Researcher: How does the starting minibinder sit on its target, a dual specificity protein phosphatase from Paramecium?

Target sequence: MLNHNIALVMSLDNEIKDKGNLFVGGWESIKLIKDQQINAVLSAVWFGCKSLDKNVEHLIIKAEDNPNYEMSKHFEESVKFINDNLKITNVLVHCAAGISRSVCLIIAYMIKIHKIKPQDALMKIQQNRKWANPNDGFKKQLEKYYNEVIEGVQ

Starting design: QNLSPEEIKAKAFEAAKDYYGYLTDNDEGKVTIEIVDDKTAYAYYDGRRMTVKKDDDGEWGVVDVRNVAQ

Modeller: Its fourth strand pairs with a target strand, backbone to backbone: V63 with target I60, and V65 with target H58. On its first helix, D18 forms a salt bridge with target K50, Y19 nestles among target C49, K50, S51, H58 and I60, and Y20 rests on target S51. Binder D55 and D56 pair with target K62 and K73, while binder R48 and N67 hydrogen-bond to a target loop. Every structure and every effect on binding here comes from computation rather than experiment.

Researcher: What about D27S, V63K, R66K and N67R together?

Modeller: Binder D27 has no lasting contact, V63 pairs with target I60, R66 grazes target E57, and N67 bonds to target N55. This mutant is predicted to diminish binding. It has no reliable placement, and no single replacement can be blamed.

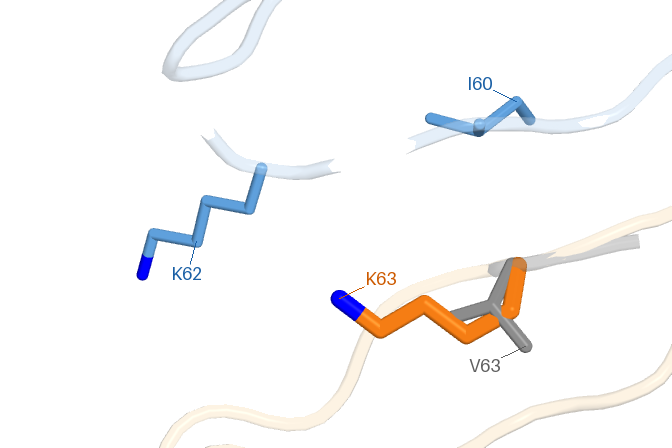
V63K is laid onto the earlier pose near target I60 and K62, with the old side chain gray, the new one orange and target residues blue. Dashes in these pictures mark polar contacts in a single prediction; the text counts only contacts that most of the models share.

Researcher: And Y19L, D46N, D57L and D64S?

Modeller: Y19 supplies much of the helix's packing. Binder D46 brushes target K54, D57 brushes target W46 and K62, and D64 skims target H58 and L59. Predicted binding diminishes, and the pose is uncertain. Losing the aromatic ring may matter, but its effect is not isolated.

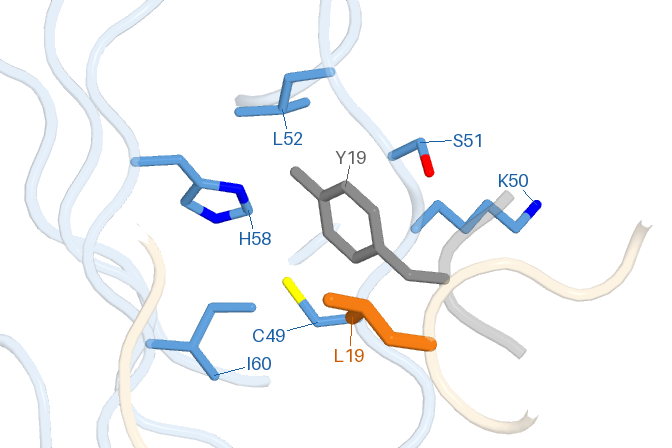
Y19L is shown with target C49, K50, S51, L52, H58 and I60.

Researcher: What does V65Y do alone?

Modeller: V65 pairs with the backbone of target H58. Tyrosine is predicted to diminish binding. No dependable pose emerges; perhaps the larger ring cannot fit where the strands meet.

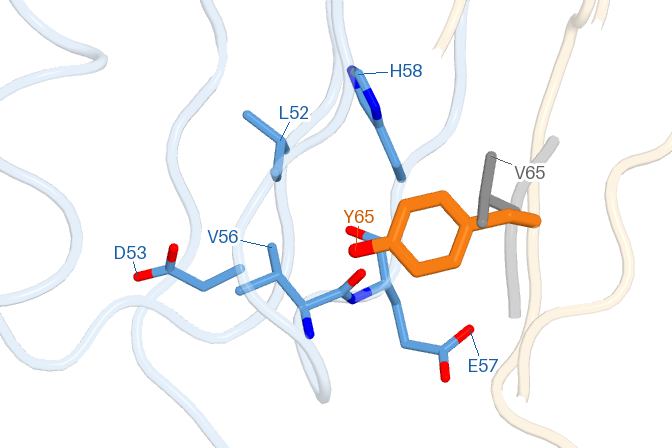
V65Y is overlaid on the earlier pose beside target L52, D53, V56, E57 and H58.

Researcher: How about V63N?

Modeller: V63 holds target I60 through its backbone. Asparagine is predicted to boost binding greatly, and this mutant becomes the running best. N63 keeps the pairing and adds a hydrogen bond to target E77, which valine's side chain cannot make and which plausibly contributes to the gain. Elsewhere, R48 now bonds to the backbone of target L52 and lies against target K54, and D64 meets target L59, though Y19 leaves target C49.

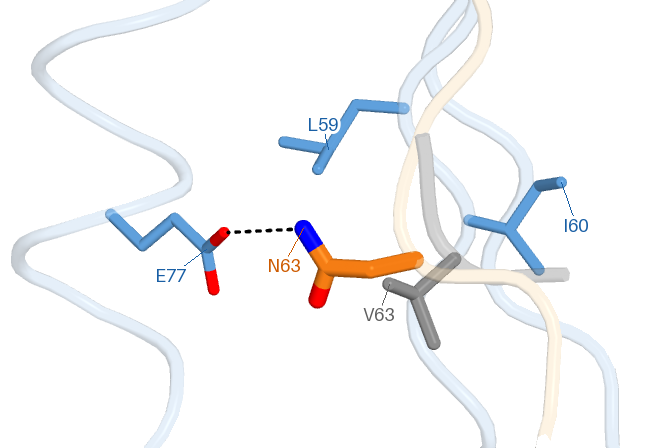
V63N is shown with target L59, I60 and E77.

Researcher: From there, what of D18Y, N63Y, R66S and N67H?

Modeller: D18 pairs with target K50, N63 bonds to target I60 and E77, R66 grazes target E57, and N67's backbone now bonds to that same glutamate. Binding is predicted to diminish sharply. The pose is unresolved, but giving up both the salt bridge and the asparagine's amide is a plausible cost.

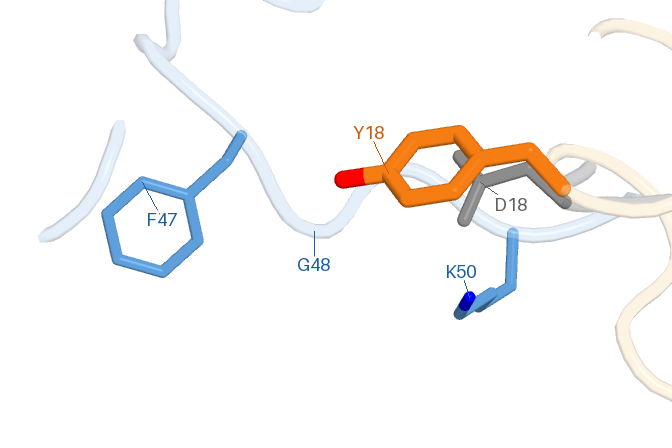
D18Y is laid onto the earlier pose near target F47, G48 and K50.

Researcher: What happens with N2E, G29D, R48V and N63K?

Modeller: Binder N2 and G29 lack stable contacts, R48 engages target L52 and K54, and N63 engages target I60 and E77. The prediction is greatly diminished binding. V48 still touches target K54 but loses the bond to target L52. K63 keeps the strand pairing and forms a salt bridge with target E77, as D55 does with target K62, while positions 2 and 29 stay uninvolved. The added charge pairs apparently fail to offset what is lost.

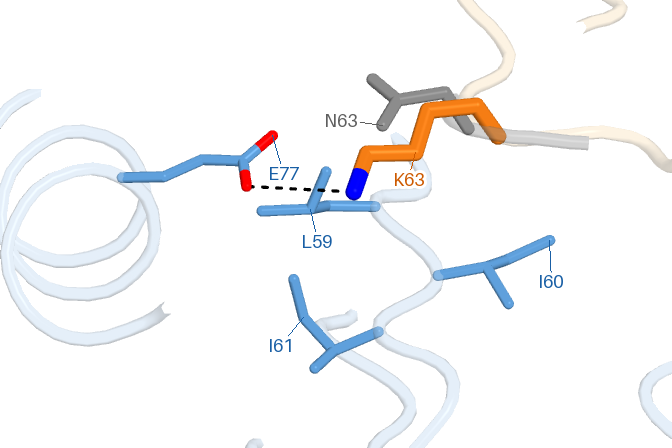
N63K is shown with target L59, I60, I61 and E77.

Researcher: And V62Q alone?

Modeller: In the running best, binder V62 rests against target I60. Glutamine is predicted to diminish binding severely, leaving no trustworthy pose. A longer, polar side chain may sit poorly beside that isoleucine.

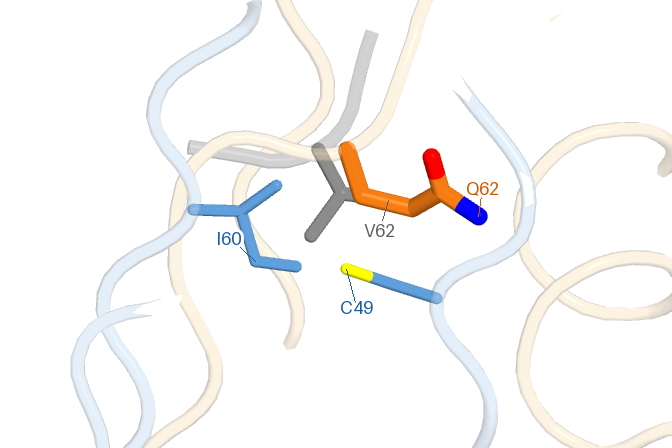
V62Q appears beside target C49 and I60.

Researcher: What about N67S?

Modeller: N67 bonds to target E57 through its own backbone. Predicted binding is essentially unchanged, so the running best keeps asparagine. Serine retains that bond, which may explain the tolerance, and adds one to the backbone of target K54 without evident benefit.

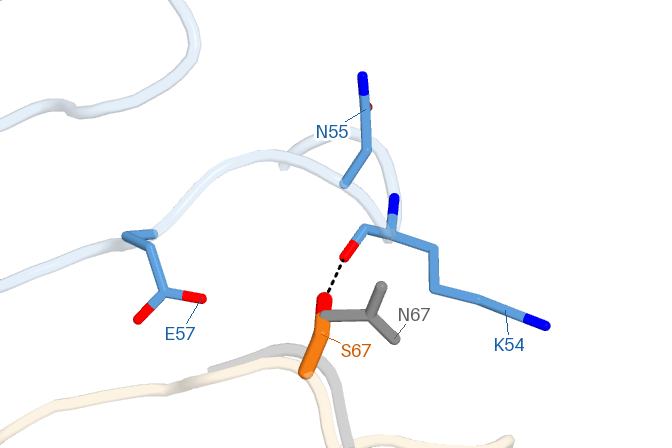
N67S is shown with target K54, N55 and E57.

Researcher: How does R66K fare?

Modeller: R66 only brushes target E57. The replacement is predicted to diminish binding. Lysine touches that residue just as lightly, and binder D55 gains a salt bridge with target K62, so the contacts do not explain the loss.

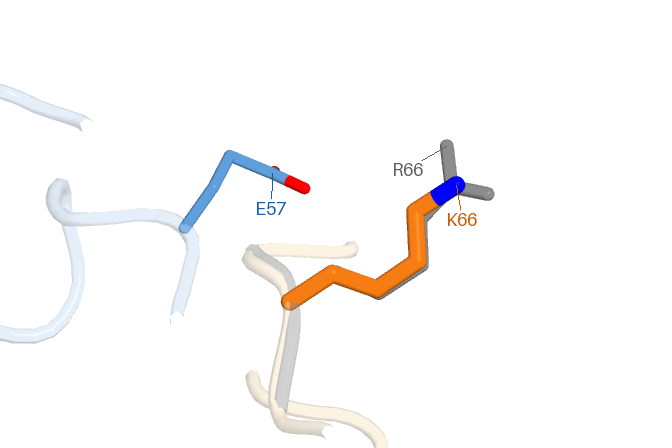
R66K appears beside target E57.

Researcher: What about D64V with V65Q?

Modeller: D64 lies against target L59, and V65 pairs with target H58. Modelled binding diminishes greatly, with no settled pose. Position 65 may prefer compact, strand-favoring valine, which would also fit the tyrosine result, but these two replacements cannot be separated.

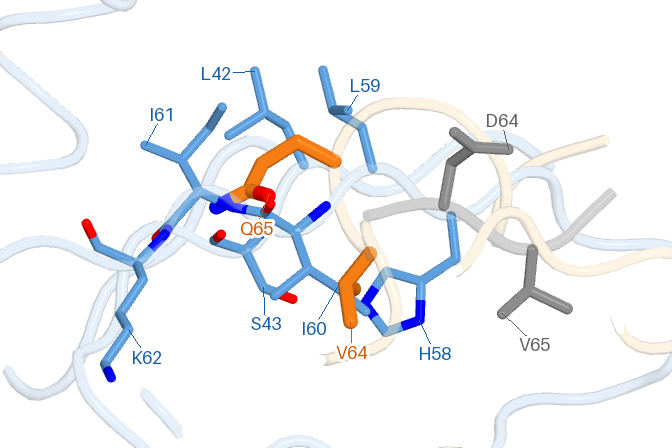
D64V and V65Q are overlaid on the earlier pose near target H58, L59, I60, I61 and K62.

Researcher: And V62A with D64E?

Modeller: Binder V62 contacts target I60, and D64 contacts target L59. Together they are predicted to boost binding, and both replacements enter the running best. A62 only skims target I60, while E64 still leans on target L59 despite the like charge of target E57 nearby. N63 adds a bond to the backbone of target I60, and D55 pairs with target K62. A smaller residue at 62 might let the strands settle together, consistent with glutamine faring poorly, but neither replacement is tested alone.

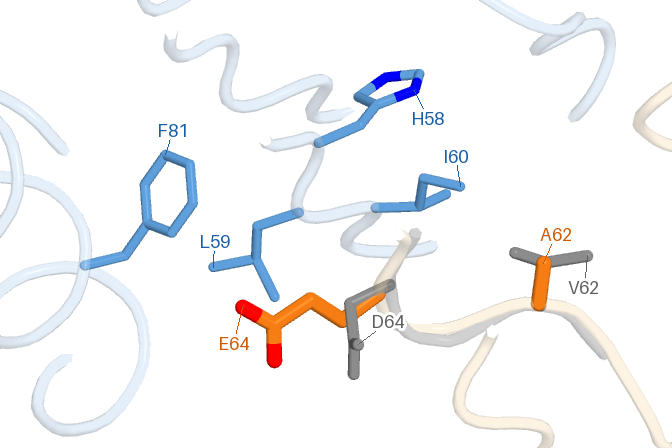
D64E and V62A are shown with target H58, L59, I60 and F81.

Researcher: On that background, what do K39N and E64L do?

Modeller: Binder K39 has no persistent contact, and E64 touches target L59 near target E57. The pair is predicted to diminish binding steeply. Without a reliable pose, the cause is unclear.

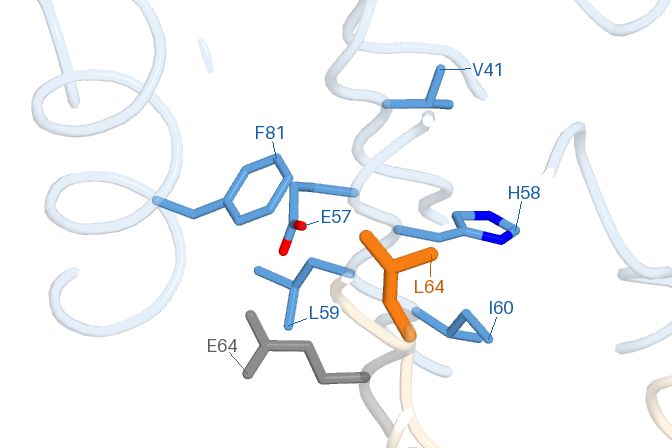
E64L is laid onto the earlier pose near target E57, H58, L59, I60 and F81.

Researcher: What about G61A with E64L?

Modeller: Binder G61 makes no regular contact, while E64 rests on target L59. Here too, predicted binding diminishes greatly and the placement is uncertain. Suspicion falls on the shared leucine, though replacing glycine could also strain the backbone.

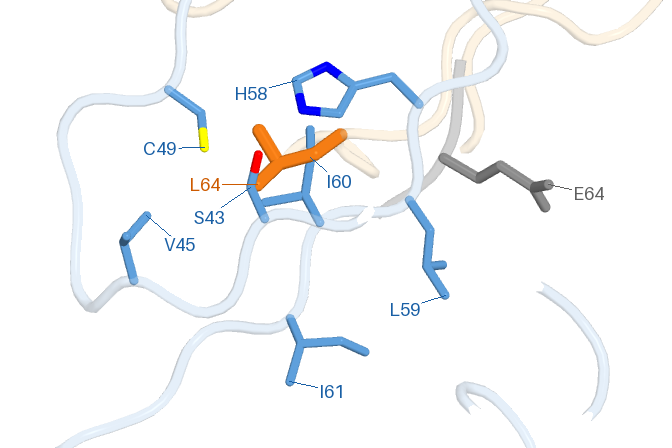
E64L is overlaid on the earlier pose near target C49, H58, L59, I60 and I61.

Researcher: And E64L by itself?

Modeller: This changes only the glutamate beside target L59 and E57. It is predicted to diminish binding greatly, again without a dependable pose. Leucine is therefore enough to cause the loss in this background, even though it removes a like-charge pairing. The contacts offer no explanation.

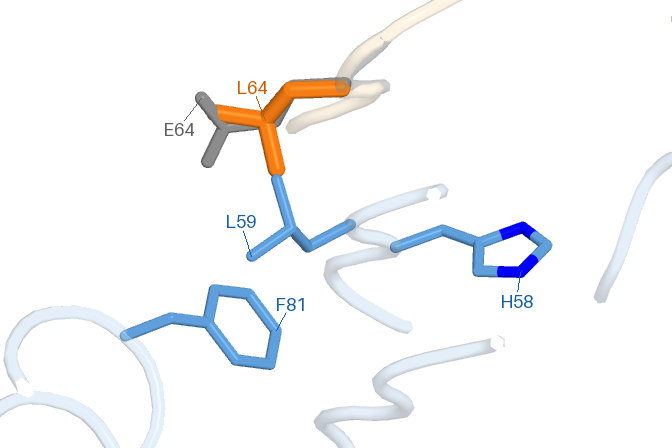
E64L is laid onto the earlier pose beside target H58, L59 and F81.

Researcher: What about A43V, D46E, E64L and A69K?

Modeller: Binder A43 and A69 lack stable contacts, D46 has a backbone hydrogen bond and a salt bridge to target K54, and E64 touches target L59. This mutant is predicted to boost binding, and all four replacements join the running best. L64 nestles against target L59 and F81, a hydrophobic patch suited to leucine, and R66 settles on target E57. E46 merely grazes target K54, Y19 loses a bond to the backbone of target L52, and V43 and K69 make no lasting contact. Since leucine alone fares badly, one or more of its companions presumably help accommodate it, but the contacts do not show how.

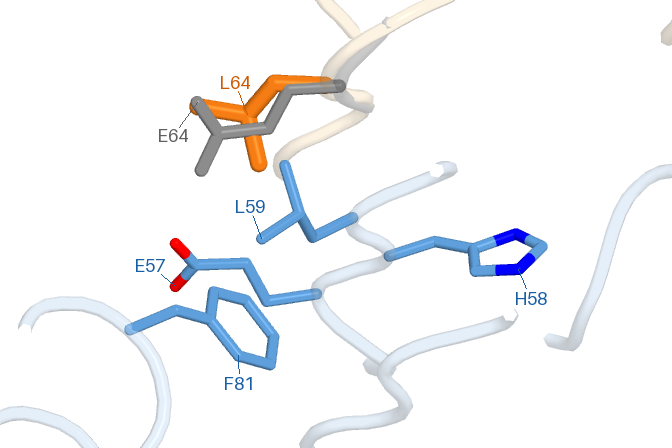
E64L is shown with target E57, H58, L59 and F81.

Researcher: What does R48Y do to that design?

Modeller: R48 bonds to the backbone of target L52 and lies along target K54. With tyrosine, binding is predicted to diminish. Y48 keeps the packing but bonds to the backbones of target K54 and N55 instead. Reaching target L52 may be what counts, since the earlier valine also loses that bond.

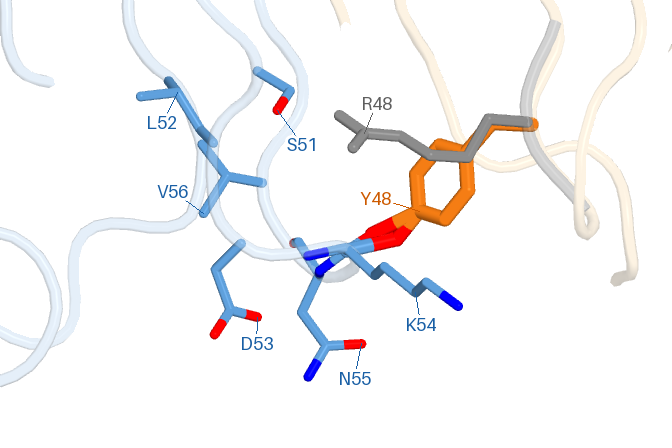
R48Y appears beside the target loop from S51 to V56.

Researcher: And R48V, L64F, V65M and R66V together?

Modeller: R48 holds target L52 and K54, L64 covers target L59 and F81, V65 pairs with target H58, and R66 rests on target E57. Computed binding diminishes sharply, and no convincing pose remains. Changing three consecutive strand residues while removing R48 may disturb the fit, but their shares are unknown.

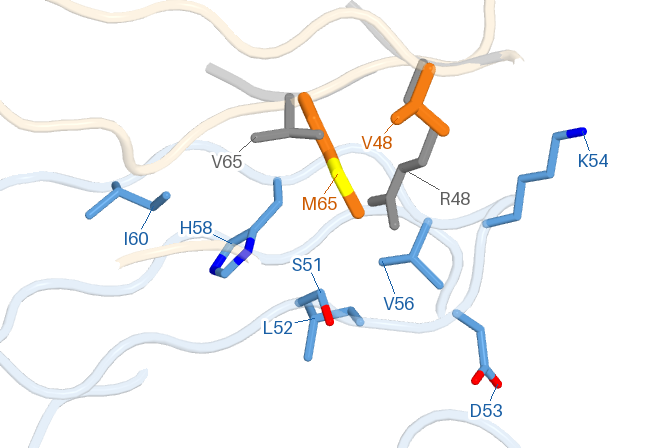
V65M and R48V are overlaid on the earlier pose near target L52, K54, V56, H58 and I60.

Researcher: What about N63K alone?

Modeller: N63 bonds to target E77 and the backbone of target I60. Lysine is predicted to diminish binding greatly. It keeps the strand pairing and forms a salt bridge with target E77, but lacks asparagine's side-chain bond to target I60. The pose shifts, separating D18 from target K50 and Y20 from target S51. A short amide seems to let strand and helix engage together in a way that long lysine does not.

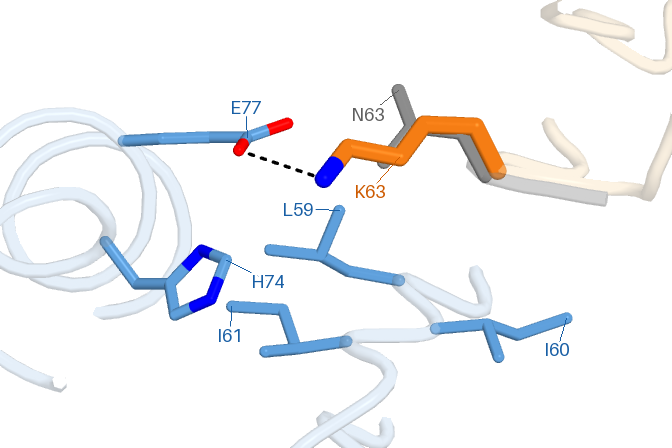
N63K is shown with target L59, I60, I61, H74 and E77.

Researcher: How does Y19I fare?

Modeller: Y19 touches target K50, S51, H58 and I60, hydrogen-bonding to the histidine and pairing backbones with the serine. Isoleucine is predicted to diminish binding. It keeps the backbone bond but packs only against target C49 and S51. Tyrosine's reach and hydroxyl probably matter, which also fits the earlier mutant carrying leucine here.

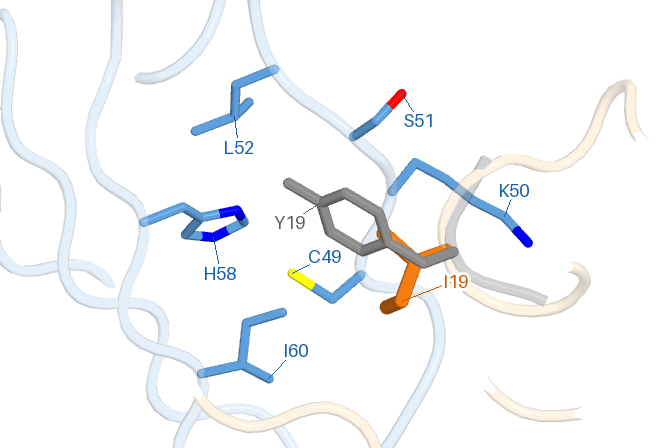
Y19I is shown with target C49, K50, S51, L52, H58 and I60.

Researcher: Which design is best overall?

Modeller: The one carrying A43V, D46E, V62A, V63N, D64L and A69K. Together these are predicted to boost binding greatly over the start, and the modelled interface is confident.

Final design: QNLSPEEIKAKAFEAAKDYYGYLTDNDEGKVTIEIVDDKTAYVYYEGRRMTVKKDDDGEWGANLVRNVKQ

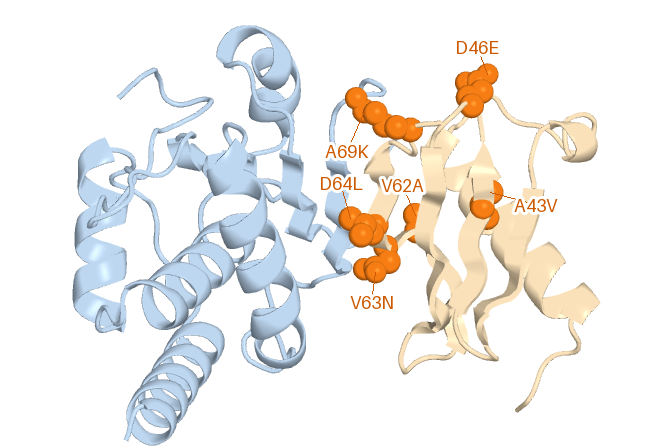
The final complex shows the target in pale blue and the binder in pale orange, with side chains that differ from the start as orange spheres.

Researcher: What does this target want from a binder?

Modeller: The predictions favor a strand paired with target H58 and I60. The clearest preference is asparagine at binder position 63, reaching target E77. Around it they favor valine at 65, arginine at 66 and a small nonpolar residue at 62. Leucine at 64 suits target L59 and F81, but is favored only alongside A43V, D46E and A69K. Position 67 tolerates serine.

Beyond the strand, they favor tyrosine at 19 against target H58 and I60, and arginine at 48 reaching the backbone of target L52. Binder D18, D55 and D56 meet target K50, K62 and K73, and Y20 rests on target S51, though none is tested alone. The predictions argue against glutamine at 62, lysine at 63 or 66, tyrosine at 48 or 65, and an aliphatic residue at 19. They also discourage trading a well-fitted hydrogen bond for a salt bridge that shifts the binder.